# Designing a minibinder against a Planctomycetia cupin

The target is a cupin domain-containing protein from Planctomycetia, possibly a single domain of it.

Target sequence: MNCTRIDFGSAPWVTLADGAREKRVAFDGCAMRLLELQPPFREEDWCAKAHRGYVVDGAFDLEFRDRIESLRAGDGLHVESGPGQEHKAIVVGRVLLFLIE

Starting minibinder: NAEARMYQKVYDFAKWARKQGMTLEEFKPAIRAFLRANGETDPELFAKFAELGDSYFDSGLNI

Every structure and binding effect described here is inferred by computation, not observed in an experiment.

## Where helices 1 and 3 meet the target

Round one swaps Y56W in the binder's third helix, and the predicted binding improves on the starting design. The tyrosine lies against target E22 and R24 and hydrogen-bonds to E22. Tryptophan keeps that bond and the R24 contact while also reaching target V14. Its larger ring probably covers more nonpolar surface while still offering a hydrogen-bond donor. W56 is carried forward.

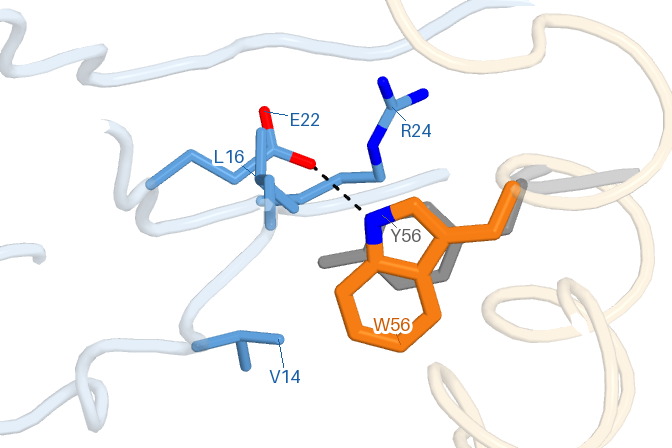
Y56W beside target V14, L16, E22 and R24, with the old side chain in gray, the new one in orange and target residues in blue. In every panel, a dashed line is a polar contact in that particular model; a bond that most other predictions lack is treated as absent in the text.

Q8R, in helix 1, is predicted to be highly unfavorable for binding. The glutamine touches target V14 and hydrogen-bonds to the backbone of T15, whereas the arginine variant has no reliable modelled placement. Arginine can donate hydrogen bonds too, but may be too long for this spot.

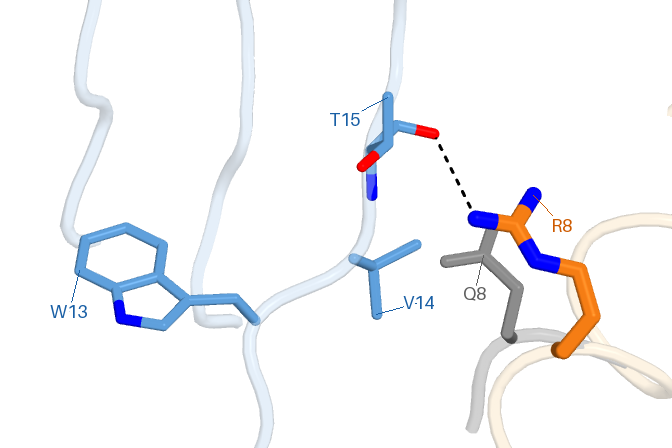
Q8R near target W13, V14 and T15.

For L52K, back in helix 3, predicted affinity is badly compromised. The leucine rests against target R24, and with lysine the binder finds no convincing position. Arginine has a nonpolar stretch below its charged tip, so a hydrophobic neighbor plausibly suits it better than another positive charge.

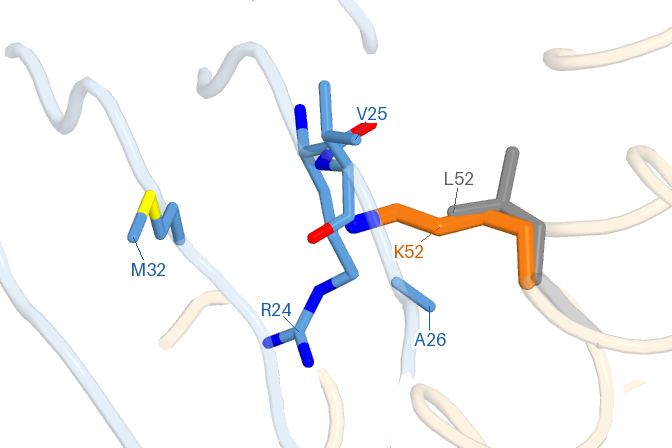
L52K laid onto the earlier design's pose, near target R24, V25, A26 and M32.

L52Q changes the same position, and computed affinity falls sharply. Again, leucine's contact with target R24 gives way to an uncertain complex. Glutamine is neutral, so charge repulsion cannot be the whole story, and leucine's hydrophobic character probably matters.

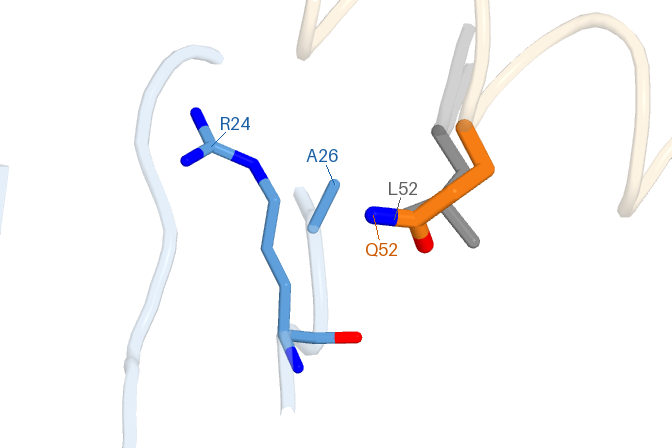
L52Q beside target R24 and A26.

## The C-terminal tail and helix 3

With I63A, predicted binding is far weaker than for the best design so far, which still carries only Y56W. The binder's terminal isoleucine touches target L35, and its backbone hydrogen-bonds to R33. The alanine variant cannot be placed with confidence. Alanine has the same backbone, which suggests that the hydrophobic side chain anchors the tail.

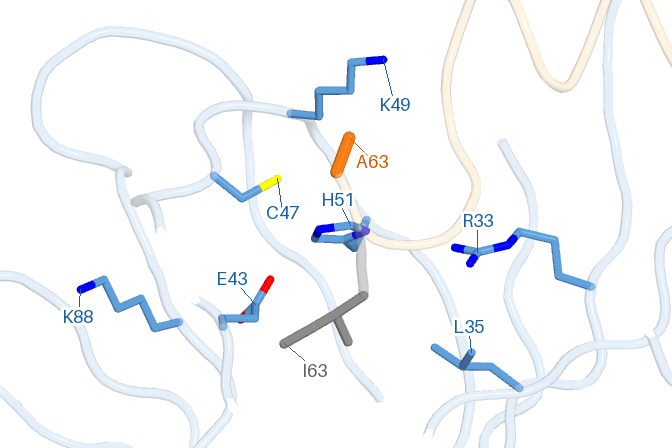
I63A laid onto the earlier design's pose, with target residues including R33, L35 and H51.

S59Q, in helix 3, is unfavorable for binding in the model. Serine and glutamine both hydrogen-bond to target K49 through their backbone, so the longer side chain adds no contact. Elsewhere, binder E51 gains a hydrogen bond to the backbone of target F27, while binder Y11 loses its bond to the backbone of L16. The binder may shift a little to make room.

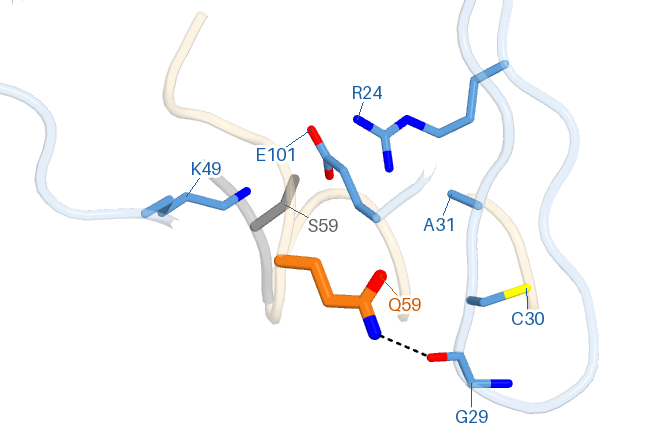
S59Q with target residues including R24, K49 and E101.

Predicted affinity for W56K is severely compromised. Tryptophan spans target V14 and R24 and bonds to E22, while lysine leaves the binding arrangement unresolved. Lysine could in principle pair with E22, but it lacks a broad ring and would bring a positive charge close to R24.

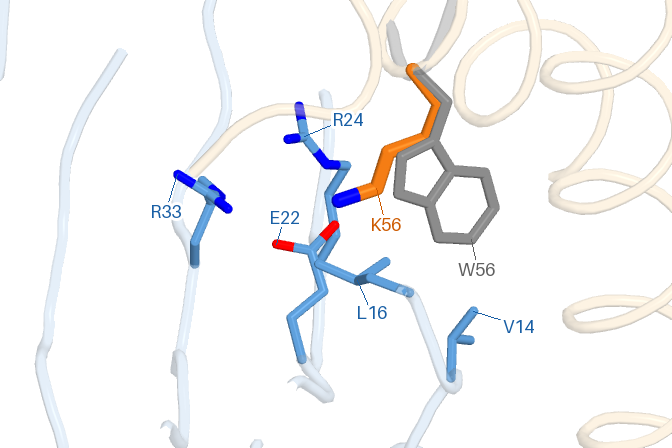
W56K laid onto the earlier design's pose, with target residues including V14, E22 and R24.

The next round tries L52Y, and modelled affinity drops steeply. No dependable complex emerges to replace leucine's fit against target R24. Taken with lysine and glutamine, this suggests that the site wants a compact, nonpolar side chain, and that tyrosine is too bulky or the wrong shape.

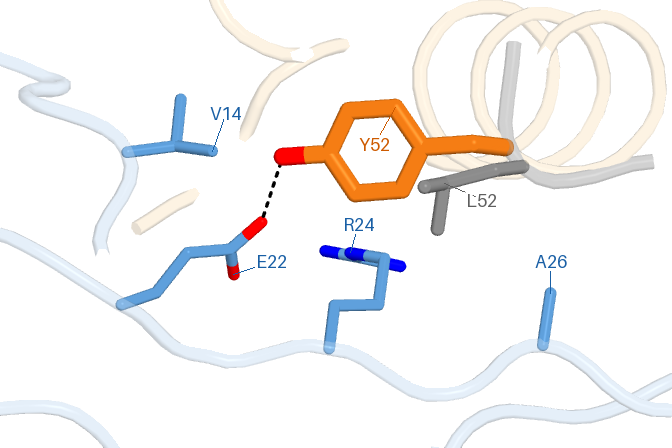
L52Y near target V14, E22, R24 and A26.

## Helices 1 and 2

Q8Y leaves predicted binding much weaker than in the best design so far. Glutamine touches target V14 and bonds to the T15 backbone, but the tyrosine variant has no trustworthy placement. A rigid ring probably cannot present its hydroxyl where the flexible glutamine puts its amide.

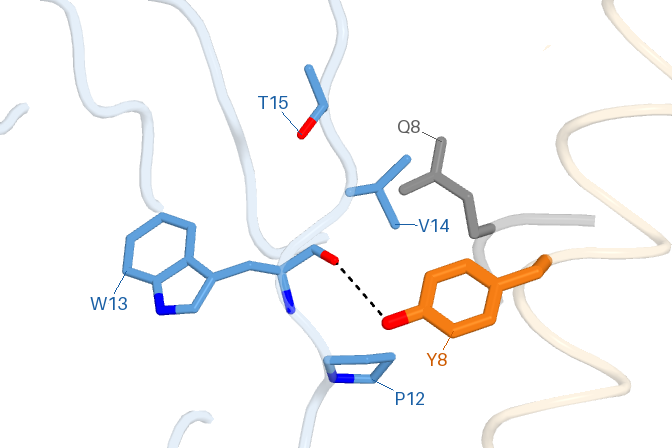
Q8Y beside target P12, W13, V14 and T15.

A4L, near the start of helix 1, is computed to be unfavorable for binding. Alanine and leucine both touch target P12, and binder E51 gains a hydrogen bond to the backbone of target F27. The contacts do not explain the decline, though the extra bulk finds no new partner.

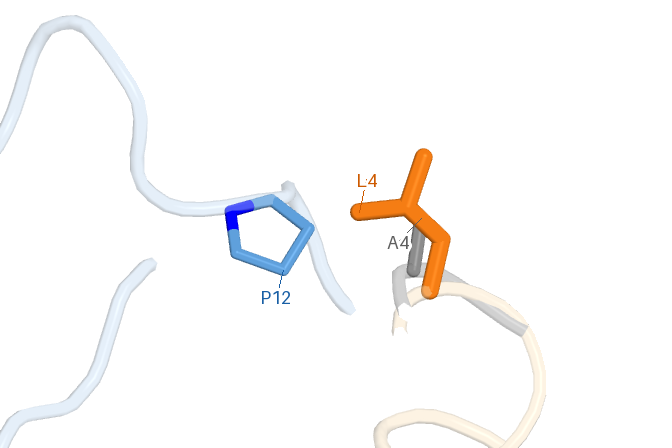
A4L next to target P12.

For A33E, in helix 2, predicted affinity is improved. Neither side chain has a persistent contact with the target, and binder Y11 even loses its hydrogen bond to the backbone of target L16. The contacts offer no reason for the gain, which could be an indirect effect of charge or helix stability. E33 joins W56 in the best design so far.

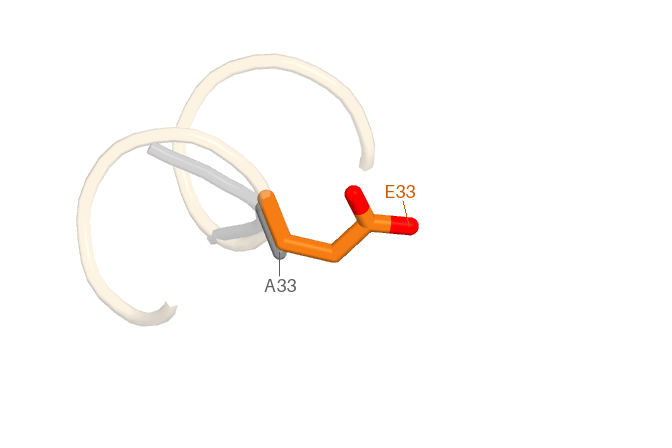
A33E, with no target residue close enough to be drawn.

## Around target R24

With W56H, computed affinity falls a long way. Histidine still touches target R24 but loses both V14 and the hydrogen bond to E22. Binder Y11 regains its bond to the L16 backbone, and binder E51 picks up contacts with target F27 and D28, without making up the difference. The small ring seems unable to reach as far as tyrosine or tryptophan.

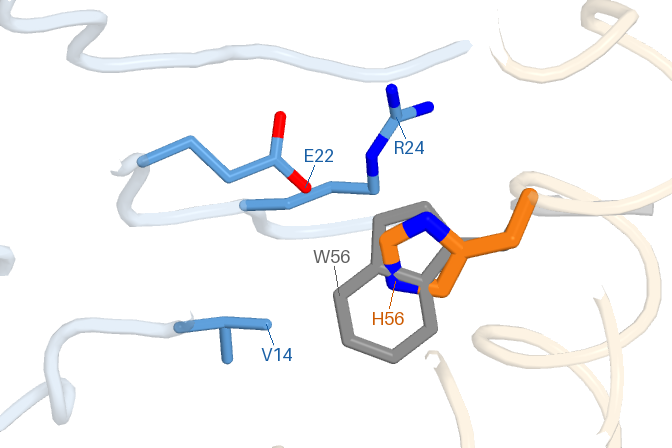
W56H beside target V14, E22 and R24.

S55Y greatly weakens predicted binding relative to the best design so far. The serine hydrogen-bonds to target R24, and with tyrosine the model cannot settle on a complex. Both have a hydroxyl, but tyrosine holds it much farther from the helix, and its ring likely crowds the interface.

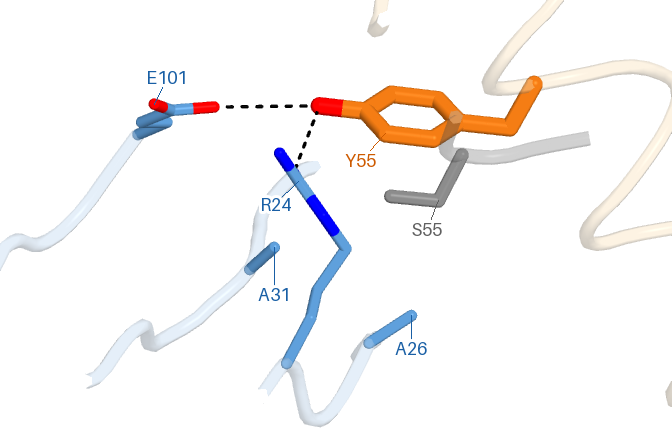
S55Y near target R24, A26, A31 and E101.

## Along helix 1

R5E is predicted to be roughly neutral for binding. Neither arginine nor glutamate keeps in contact with the target, which may be why reversing the charge matters so little. Binder Y11 gains a bond to the target L16 backbone and binder E51 gains contacts with F27, with no clear benefit. R5 stays.

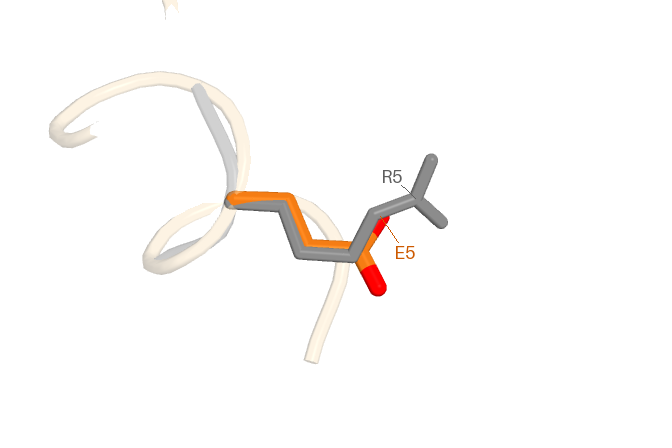
R5E, with no target residue near enough to be shown.

Q8R returns, now alongside E33 and W56, and its predicted affinity is again badly compromised. In this background, glutamine's only steady contact is the hydrogen bond to the target T15 backbone. Arginine once more gives no credible placement, which points to that bond's importance.

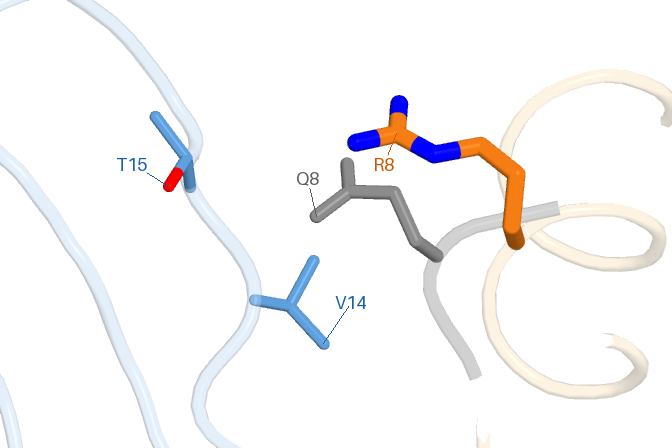
Q8R beside target V14 and T15.

Y11T modifies the binder one helical turn along, and modelled affinity plunges. Tyrosine lies over target V14 and L16, while the threonine variant cannot be positioned reliably. Threonine is probably too short to cover this hydrophobic pair, and its branching near the backbone also suits a helix poorly.

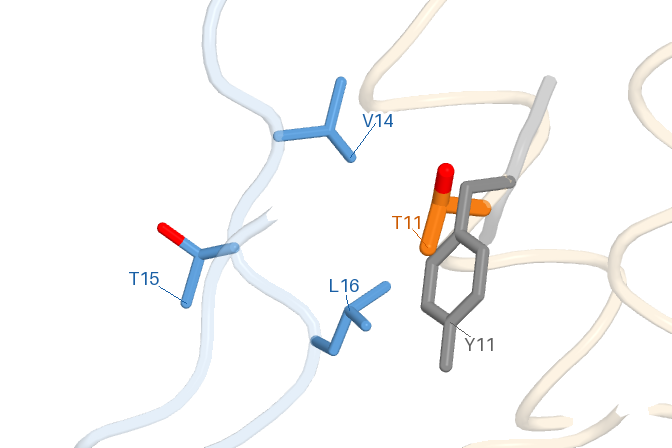
Y11T near target V14, T15 and L16.

With Q8N, predicted binding is far below that of the best design so far. Asparagine keeps the amide that glutamine uses to bond to the target T15 backbone, but is one carbon shorter, and the complex becomes uncertain. With arginine and tyrosine faring as poorly, the position seems to need both the right group and the right reach.

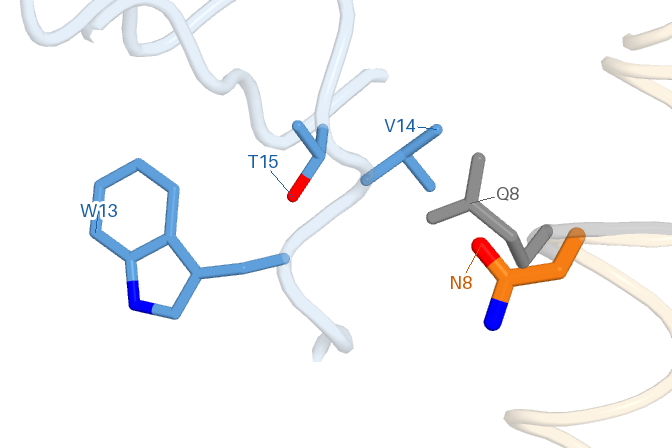
Q8N beside target W13, V14 and T15.

Y7A is favorable for binding in the model. The tyrosine touches target P12 and V14, and alanine keeps only P12. Binder E3 takes over from A4 against P12, and binder Y11 recovers its hydrogen bond to the target L16 backbone. Removing the ring may let helix 1 settle more comfortably. A7 is kept.

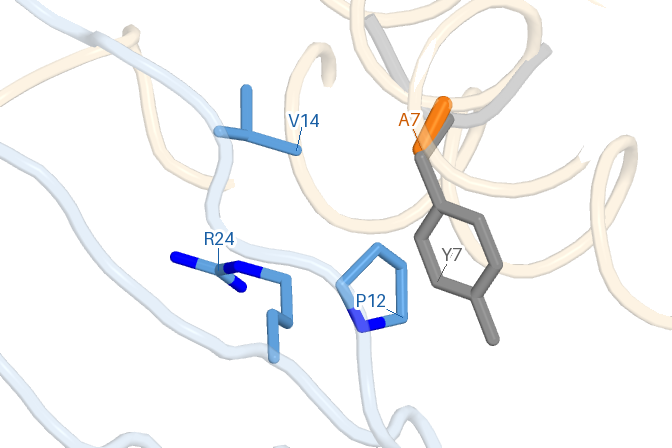
Y7A near target P12, V14 and R24.

## The whole interface

The best design overall carries Y7A/A33E/Y56W. It is predicted to bind far better than the starting design, and its interface is modelled with confidence.

Final sequence: NAEARMAQKVYDFAKWARKQGMTLEEFKPAIREFLRANGETDPELFAKFAELGDSWFDSGLNI

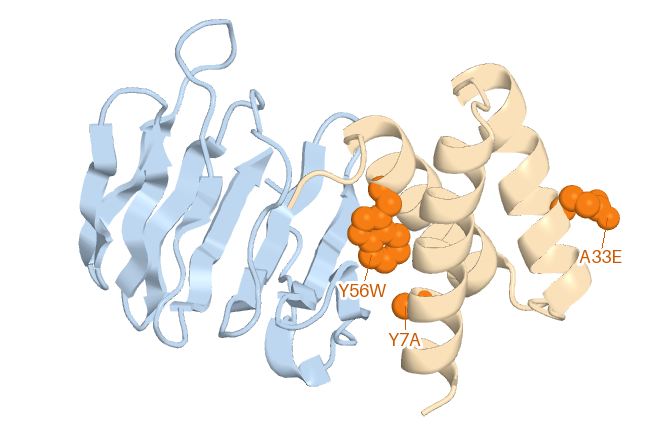
The final complex, with the target in pale blue, the binder in pale orange and the side chains changed by Y7A/A33E/Y56W as orange spheres.

On helix 3, the predictions favor three complementary side chains around target R24: a compact hydrophobic leucine at 52, a small hydrogen-bonding serine at 55 and a large aromatic at 56. Tryptophan does best there, reaching target V14 while bonding to E22.

On helix 1, they favor glutamine at 8 for the target T15 backbone and tyrosine at 11 to cover V14 and L16. Near target P12, small side chains are preferred at binder positions 4 and 7. The tail wants a substantial hydrophobic residue at 63, where isoleucine ends up against target L16, A20, L35 and F41. Away from the interface, glutamate is favored over alanine at binder position 33, for reasons that remain unclear.

The predictions argue against lysine beside target R24, polar or bulky replacements for binder L52, larger side chains at 4, 55 and 59, smaller ones at 11, 56 and 63, and changing the reach of Q8.